The binder covered a patch of helices and neighboring strands on a Chlorobiaceae protein containing a calcium/calmodulin-dependent protein kinase II association domain. The structures and binding outcomes described here were all computed and would need testing at the bench.

Target sequence: MITSTPPAMRYQNAEEVLSEWITGICTGKIEKVEQLYHEQAVLIPTFSPHTVSTTEGIRHYFEQLATRDNLQVRLYEKSLKKQFLGGSAWILSGTYAFEFEVDQLLLTFPSRFTFAVNLEYERPIIHHHSSQLPRNLS

Starting nanobody (VHH): QLQLVESGGGLVQAGGSLRLSCTASGSTEVMGWFRQGPGKEREFVASIYSSGILTYYADSVKGRFTISRDNAKNTLYLQMNSLKSEDTAVYYCAALRNVYSLRSASHWGKGTRVTVSS

Predicted starting complex, target first:
């Protein structure tokens, strides 16, 4: 007789992780955003030239981002692509836009993103690359 | 112009269930439900992207309410379970730019009333 069950996975699919990330950003719950990142995660963020690879650094980045007035993230859902890597590992790629207000003027920063996640981890984000769309030189 | 028509509101006892519907005259990427209780400002309830996979909920309704949509019928649903008296409100369907933002609503329905008696 089996006398114990393994703990349920915290997230059932990669889209749930993305939704929780968007929720945390849009509601200003930065602790919940940071808790999505694995202790060995690497973040290459939209609004900093620095690669961030510590839990403290990731928390600090999002704390600074969250000081923006009415911060939101708008996913371009039709851009979303999902790739299976084996086991519980997935890649999500696409475009979202960071949006926030300065003196009631809405600013929009479209960014390309890649999330690498492993759903067996309580902190499933292993890698997050987010970069503004390039500008044309013409 | 996009039109949104809600239905399914009514009187229900606490602990009961209701299912709201919102029929849209066309498609849009993000749709959601908001509510306005007596003497309160309109507040976010739930939203959903067109795929039906990415969903968002206010903390006060998470676990009790389920948002869904049927794109073939241009219809948005809100399944409300374990209703509480504080859920009493007029519920509005909206087309949204962003998943949480009241300011991002471009179109509203006229609302459907839900009354939860204790």
């Amino acid at each position: 007789m089996i006398t114990s069950t393994p703990p349920a996975m915290r997230y059932q699919n990669a889209e749930e992780v993305l939704s929780e990330w968007i929720t945390g950003i849009c509601t200003g719950k930065i602790e919940k955003v940071e808790q999505l990142y694995h202790e060995q995660a690497v973040l290459i963020p939209t609004f900093s030239p620095h690669t961030v690879s510590t839990t403290e650094g990731i928390r600090h980045y999002f704390e600074q981002l969250a000081t923006r007035d009415n911060l939101q993230v708008r996913l371009y859902e039709k851009s979303l692509k999902k790739q299976f890597l084996g086991g519980s590992a997935w890649i999500l790629s696409g475009t979202y836009a960071f949006e926030f207000e300065v003196d009631q003027l809405l600013l929009t920063f479209p960014s390309r993103f890649t999330f690498a996640v492993n759903l067996e981890y309580e902190r499933p984000i292993i890698h997050h690359h987010s970069s503004q769309l390039p500008r044309n030189l013409s | 112009q996009l039109q949104l028509v809600e239905s399914g509101g009514g009187l229900v006892q606490a602990g009961g269930s209701l299912r709201l519907s919102c029929t849209a005259s066309g498609s849009t990427e993000v749709m959601g439900w908001f509510r306005q209780g007596p003497g309160k400002e309109r507040e976010f309830v739930a939203s959903i992207y067109s795929s039906g996979i990415l969903t968002y909920y206010a903390d006060s309704v998470k676990g009790r309410f389920t948002i869904s949509r049927d794109n073939a019928k241009n219809t948005l649903y809100l399944q409300m379970n374990s209703l509480k008296s504080e859920d009493t409100a007029v519920y509005y369907c909206a087309a949204l730019r962003n998943v949480y933002s009241l300011r991002s609503a471009s179109h509203w329905g006229k609302g459907t009333r839900v009354t939860v008696s204790s």

Numbering is sequential along each chain and follows no antibody scheme. Initially, binder residues 49 to 51 met target L75 and E77, while binder I53, L54, Y56 and Y100 lay along the helical stretch from target E15 to T27. Binder D59, R97 and R103 formed salt bridges with target K29, E99 and E101, respectively. Each trial was built on and compared with the reference, meaning the best design so far.

## Trial 1: Y100W

Given Y100W, the variant was expected to surpass the starting design in binding, and it became the reference. Both rings rested against target T23, C26 and T27, but tryptophan gave up the tyrosine's hydrogen bond to T23. Its broader surface may have more than repaid that loss.

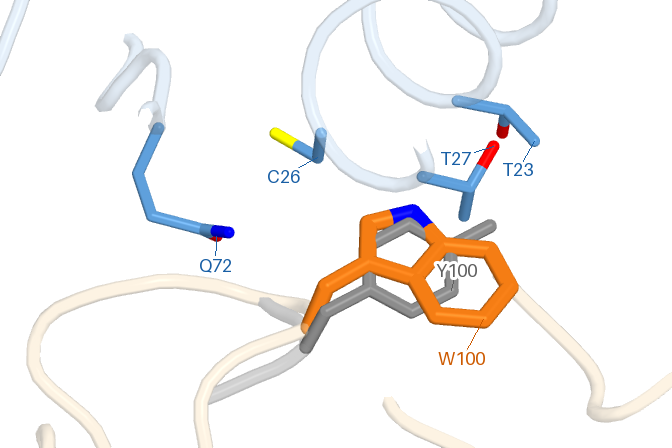
Y100W beside target T23, C26, T27 and Q72, with the old side chain gray, the new one orange and target residues blue. These views use one predicted model apiece and draw its polar contacts as dashes; a bond that most other predictions lack is treated as absent in the text.

## Trial 2: W100Q/R103T

Against the reference, W100Q/R103T likely lost heavily on binding. The substitutions removed the ring lying on the target helix and the arginine paired with target E101, and the variant could not be placed reliably. Losing the aromatic surface is a plausible cause, though this trial did not separate the two changes.

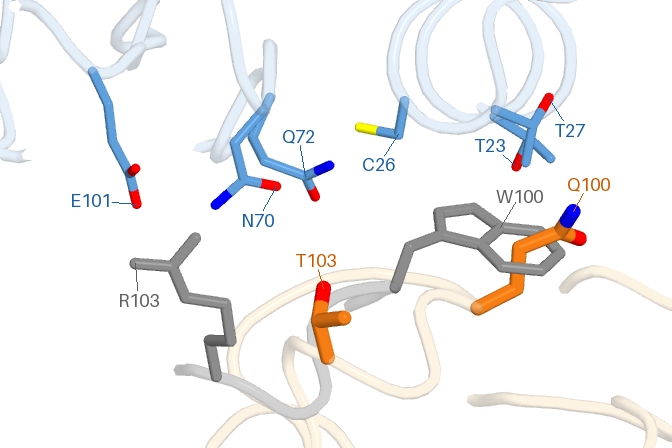
W100Q/R103T with target T23, C26, T27 and E101.

## Trial 3: N98T/V99P/W100Y

The model indicated that N98T/V99P/W100Y greatly strengthened the interface, and all three substitutions were carried forward. Binder T98 traded the asparagine's hydrogen bond to target E99 for one to Q72, while staying against target R74. Where valine had only grazed target I22, binder P99 sat against both I22 and C26. The restored Y100 regained its hydrogen bond to target T23.

Proline may have stiffened the loop while filling a nonpolar spot on the helix, but no single substitution can take the credit.

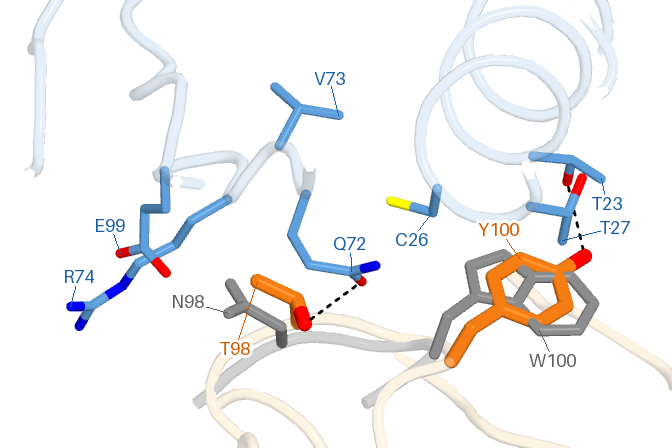
N98T and W100Y among target T23, C26, Q72, R74 and E99.

## Trial 4: P99M

After P99M, modelled binding moved sharply downward from the reference. Methionine lay against target S19 instead of I22 and C26. Binder T98 lost its hold on target Q72, and binder Y56 exchanged target I22 for T23. New contacts, including a salt bridge from binder K62 to target E20, did not compensate. Such scattered changes suggest that a long, flexible side chain disturbed the seating that compact proline had allowed.

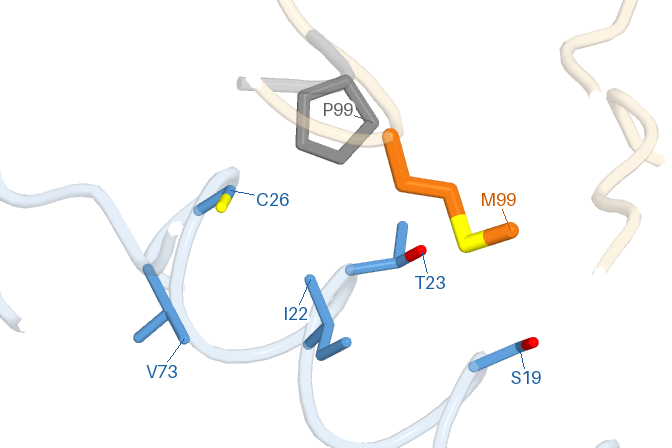
P99M near target S19, I22, T23 and C26.

## Trial 5: S51H/R97L

For the S51H/R97L variant, predicted binding deteriorated severely. Binder S51 had hydrogen-bonded to target E77 through both backbone and side chain, and binder R97 had paired with target E99. No dependable bound arrangement emerged for the variant. Crowding by histidine, loss of the arginine's charge, or both could have been responsible.

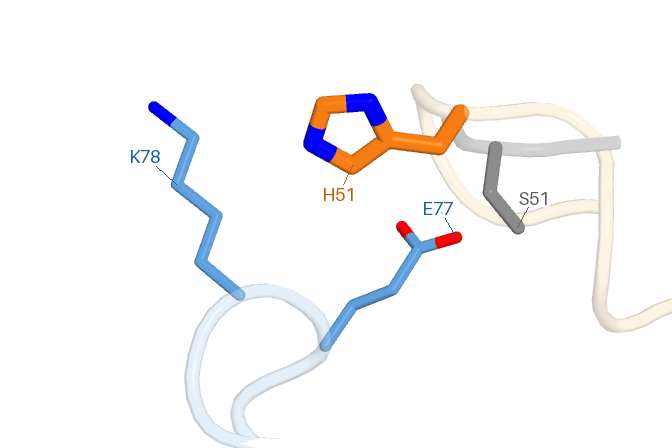
S51H beside target E77 and K78.

## Trial 6: L54Q/Y56H

With L54Q/Y56H, the binder was computed to bind far more weakly than the reference. Leucine had rested on target E15, and tyrosine on target S19 and I22. Glutamine now hydrogen-bonded to the E15 backbone and histidine to target S19 and T23, and salt bridges appeared elsewhere. However, binder P99 came away from target I22 and C26, and binder E29 lost its hydrogen bond to the target E77 backbone. Polar contacts must compete with water, so the new ones may have been poor payment for the lost fit.

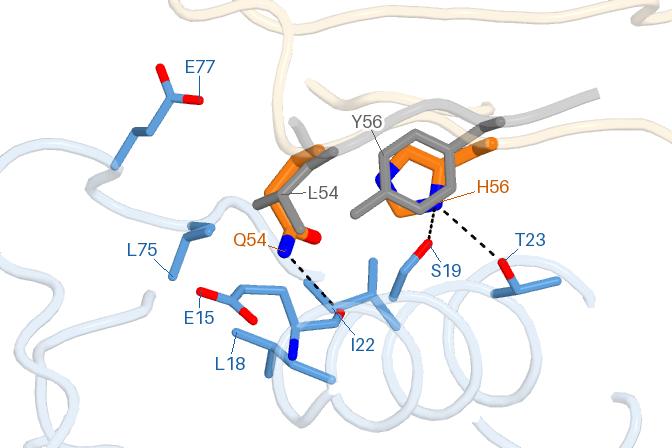
L54Q/Y56H with target E15, S19, I22, T23 and L75.

## Trial 7: R103H

Given R103H, the variant was expected to roughly equal the reference in binding, and arginine stayed. It had touched target N70 and formed a salt bridge with target E101, whereas histidine made no lasting contact. That bridge apparently contributed little overall.

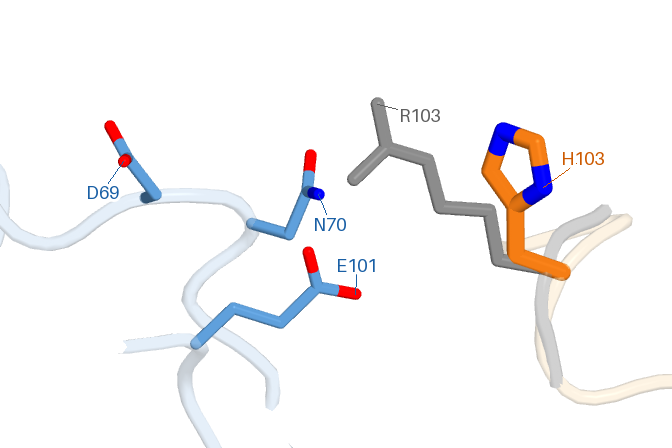
R103H near target D69, N70 and E101.

## Trial 8: S51R/R97E

Against the reference, S51R/R97E was predicted to lose on binding by a wide margin. The serine's hydroxyl bond to target E77 and the arginine's bridge to target E99 were no longer possible, and the binder's placement was uncertain. Glutamate may have been repelled by E99, or arginine may have been too bulky at binder position 51, despite a charge complementary to E77.

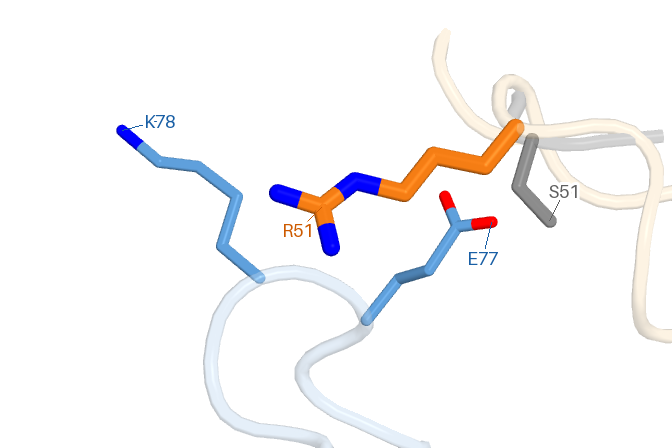
S51R beside target E77 and K78.

## Trial 9: R97N

According to the model, R97N weakened the interface greatly. Asparagine still lay against target R74 and removed the close approach of two positive charges, but the salt bridge to target E99 was gone. With only one residue changed, this suggests that the bridge was worth more than the repulsion cost.

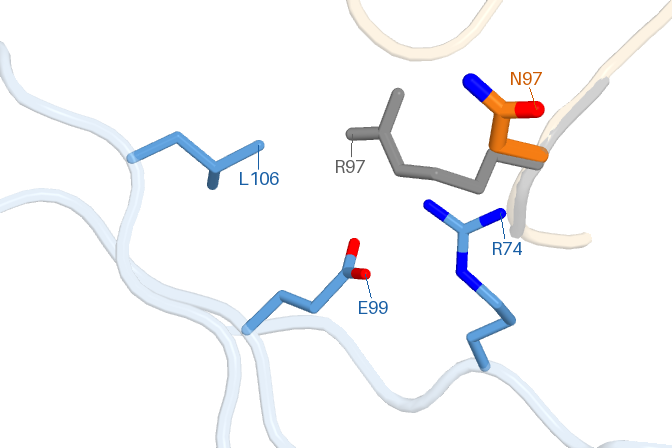
R97N with target R74, E99 and L106.

## Trial 10: I53K/T55L/R103N

After I53K/T55L/R103N, computed binding moved downward. Lysine only brushed target E15, where isoleucine had fitted closely, and binder position 55 remained in marginal contact with target S19. Asparagine lost the bridge to target E101 and scarcely reached N70. Since R103H had shed that bridge without evident cost, suspicion leans toward the other two substitutions, though none was isolated.

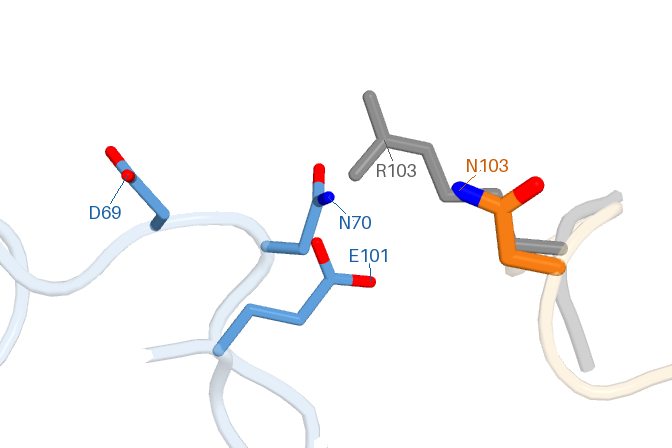
R103N near target D69, N70 and E101.

## Trial 11: R97G

For the R97G variant, binding probably deteriorated. Glycine made a backbone hydrogen bond to target R74 but could not bridge to target E99, and binder P99 lost contact with target C26. The new bond may explain why the predicted penalty was milder than with asparagine.

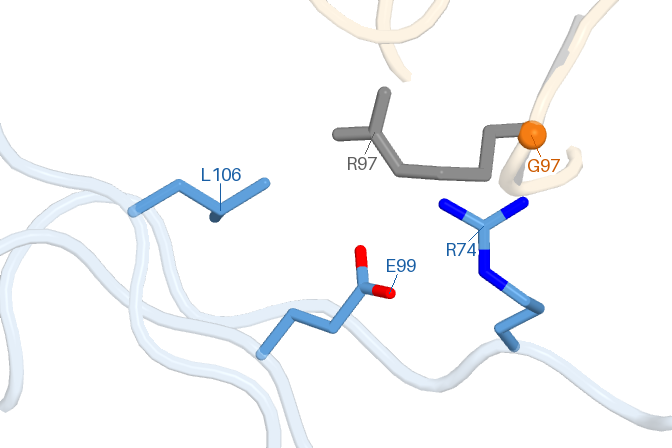
R97G with target R74, E99 and L106.

## Trial 12: V30L/L102I

With V30L/L102I, the binder was predicted to bind more strongly than the reference and took its place. Neither position had a persistent target contact before or after, and binder R103 stopped touching target N70. The contacts do not explain the gain, although an indirect effect on loop shape is possible.

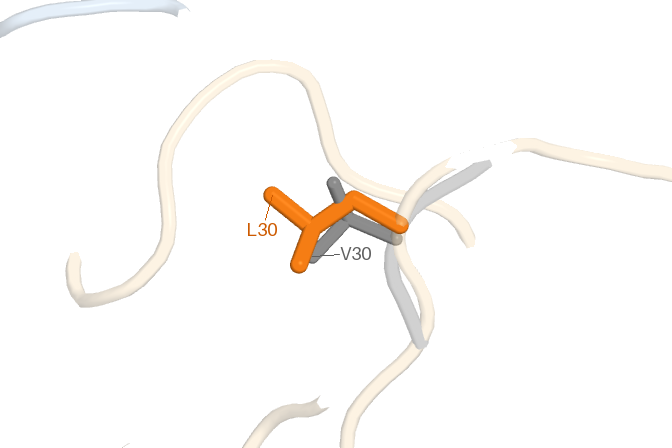
V30L, with no target residue near enough to be drawn.

## Trial 13: Y56M/S101N

Given Y56M/S101N, the variant was expected to fall short of the new reference in binding. Methionine kept the tyrosine's contacts with target S19 and I22, asparagine kept the serine's with target Q72, and binder L54 even gained target L18 and E77. These contacts leave the decline unexplained, though a flat ring or a small serine may simply have fitted better.

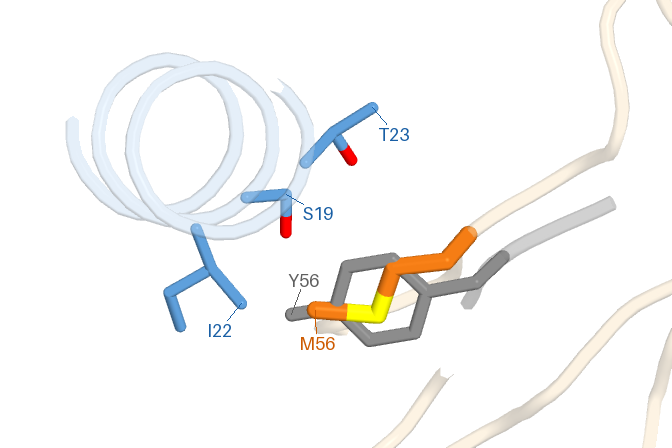
Y56M against target S19, I22 and T23.

## Trial 14: S101G

Against the reference, S101G likely lost on binding. The serine's close contact with target Q72 gave way to a backbone hydrogen bond with the same residue. Glycine offers less surface and may also have loosened the loop, making it costlier to order.

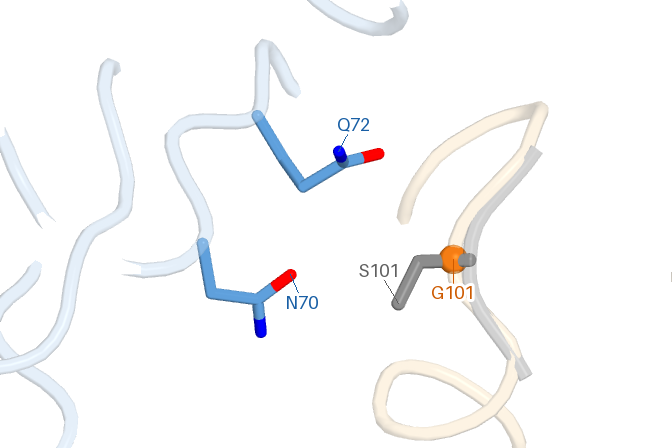
S101G beside target N70 and Q72.

## Trial 15: S50R

In the model, S50R left the strength of the interface about the same, and the reference was retained. The side-chain hydrogen bond to target E77 disappeared while the backbone one survived, suggesting that this binder position worked mainly through its main chain.

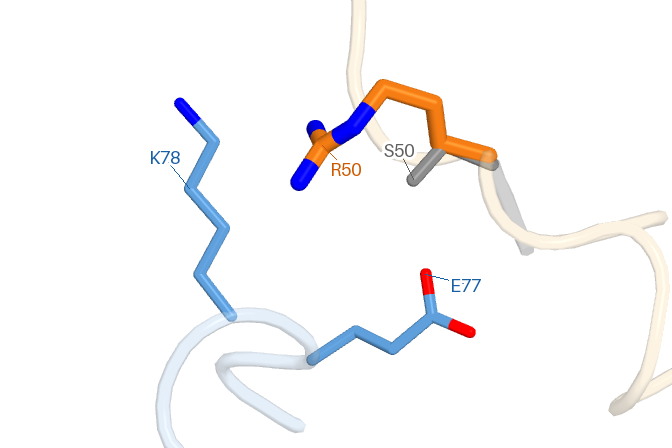
S50R near target E77 and K78.

## The resulting design

The best design came from trial 12 and carried V30L/N98T/V99P/L102I. It was predicted to bind far better than the start, with a confidently modelled interface.

Final sequence: QLQLVESGGGLVQAGGSLRLSCTASGSTELMGWFRQGPGKEREFVASIYSSGILTYYADSVKGRFTISRDNAKNTLYLQMNSLKSEDTAVYYCAALRTPYSIRSASHWGKGTRVTVSS

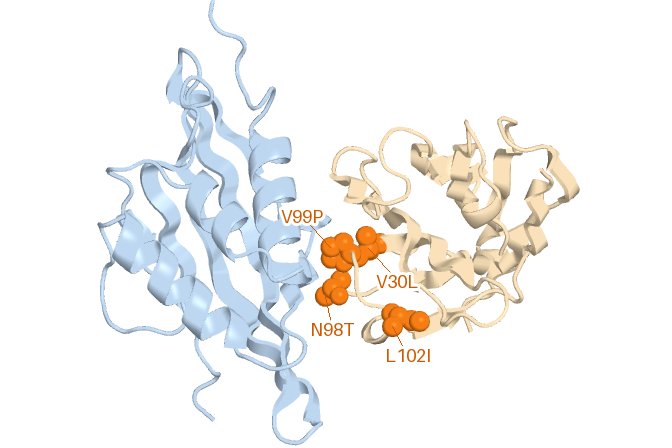
The whole final complex, with the target pale blue, the binder pale orange and side chains that differ from the start as orange spheres.

## What this target wants

The predictions favored an interface carried largely by binder residues 97 to 101. Position 97 called for arginine, long and positive enough to pair with target E99. Position 99 suited compact proline against target I22 and C26, accompanied by threonine at 98, which hydrogen-bonded to target Q72. An aromatic ring at 100 covered target T23, C26 and T27, and serine did better than glycine at 101.

Elsewhere on the binder, the favored designs kept I53, L54 and Y56 along the target helix and a small S51 at target E77, and gained L30 and I102, although all of these were changed only in combinations. Binder positions 50 and 103 each tolerated a substitution. The predictions argued against removing the charge at 97, putting a long side chain at 99, or trading close nonpolar contact on the helix for extra hydrogen bonds.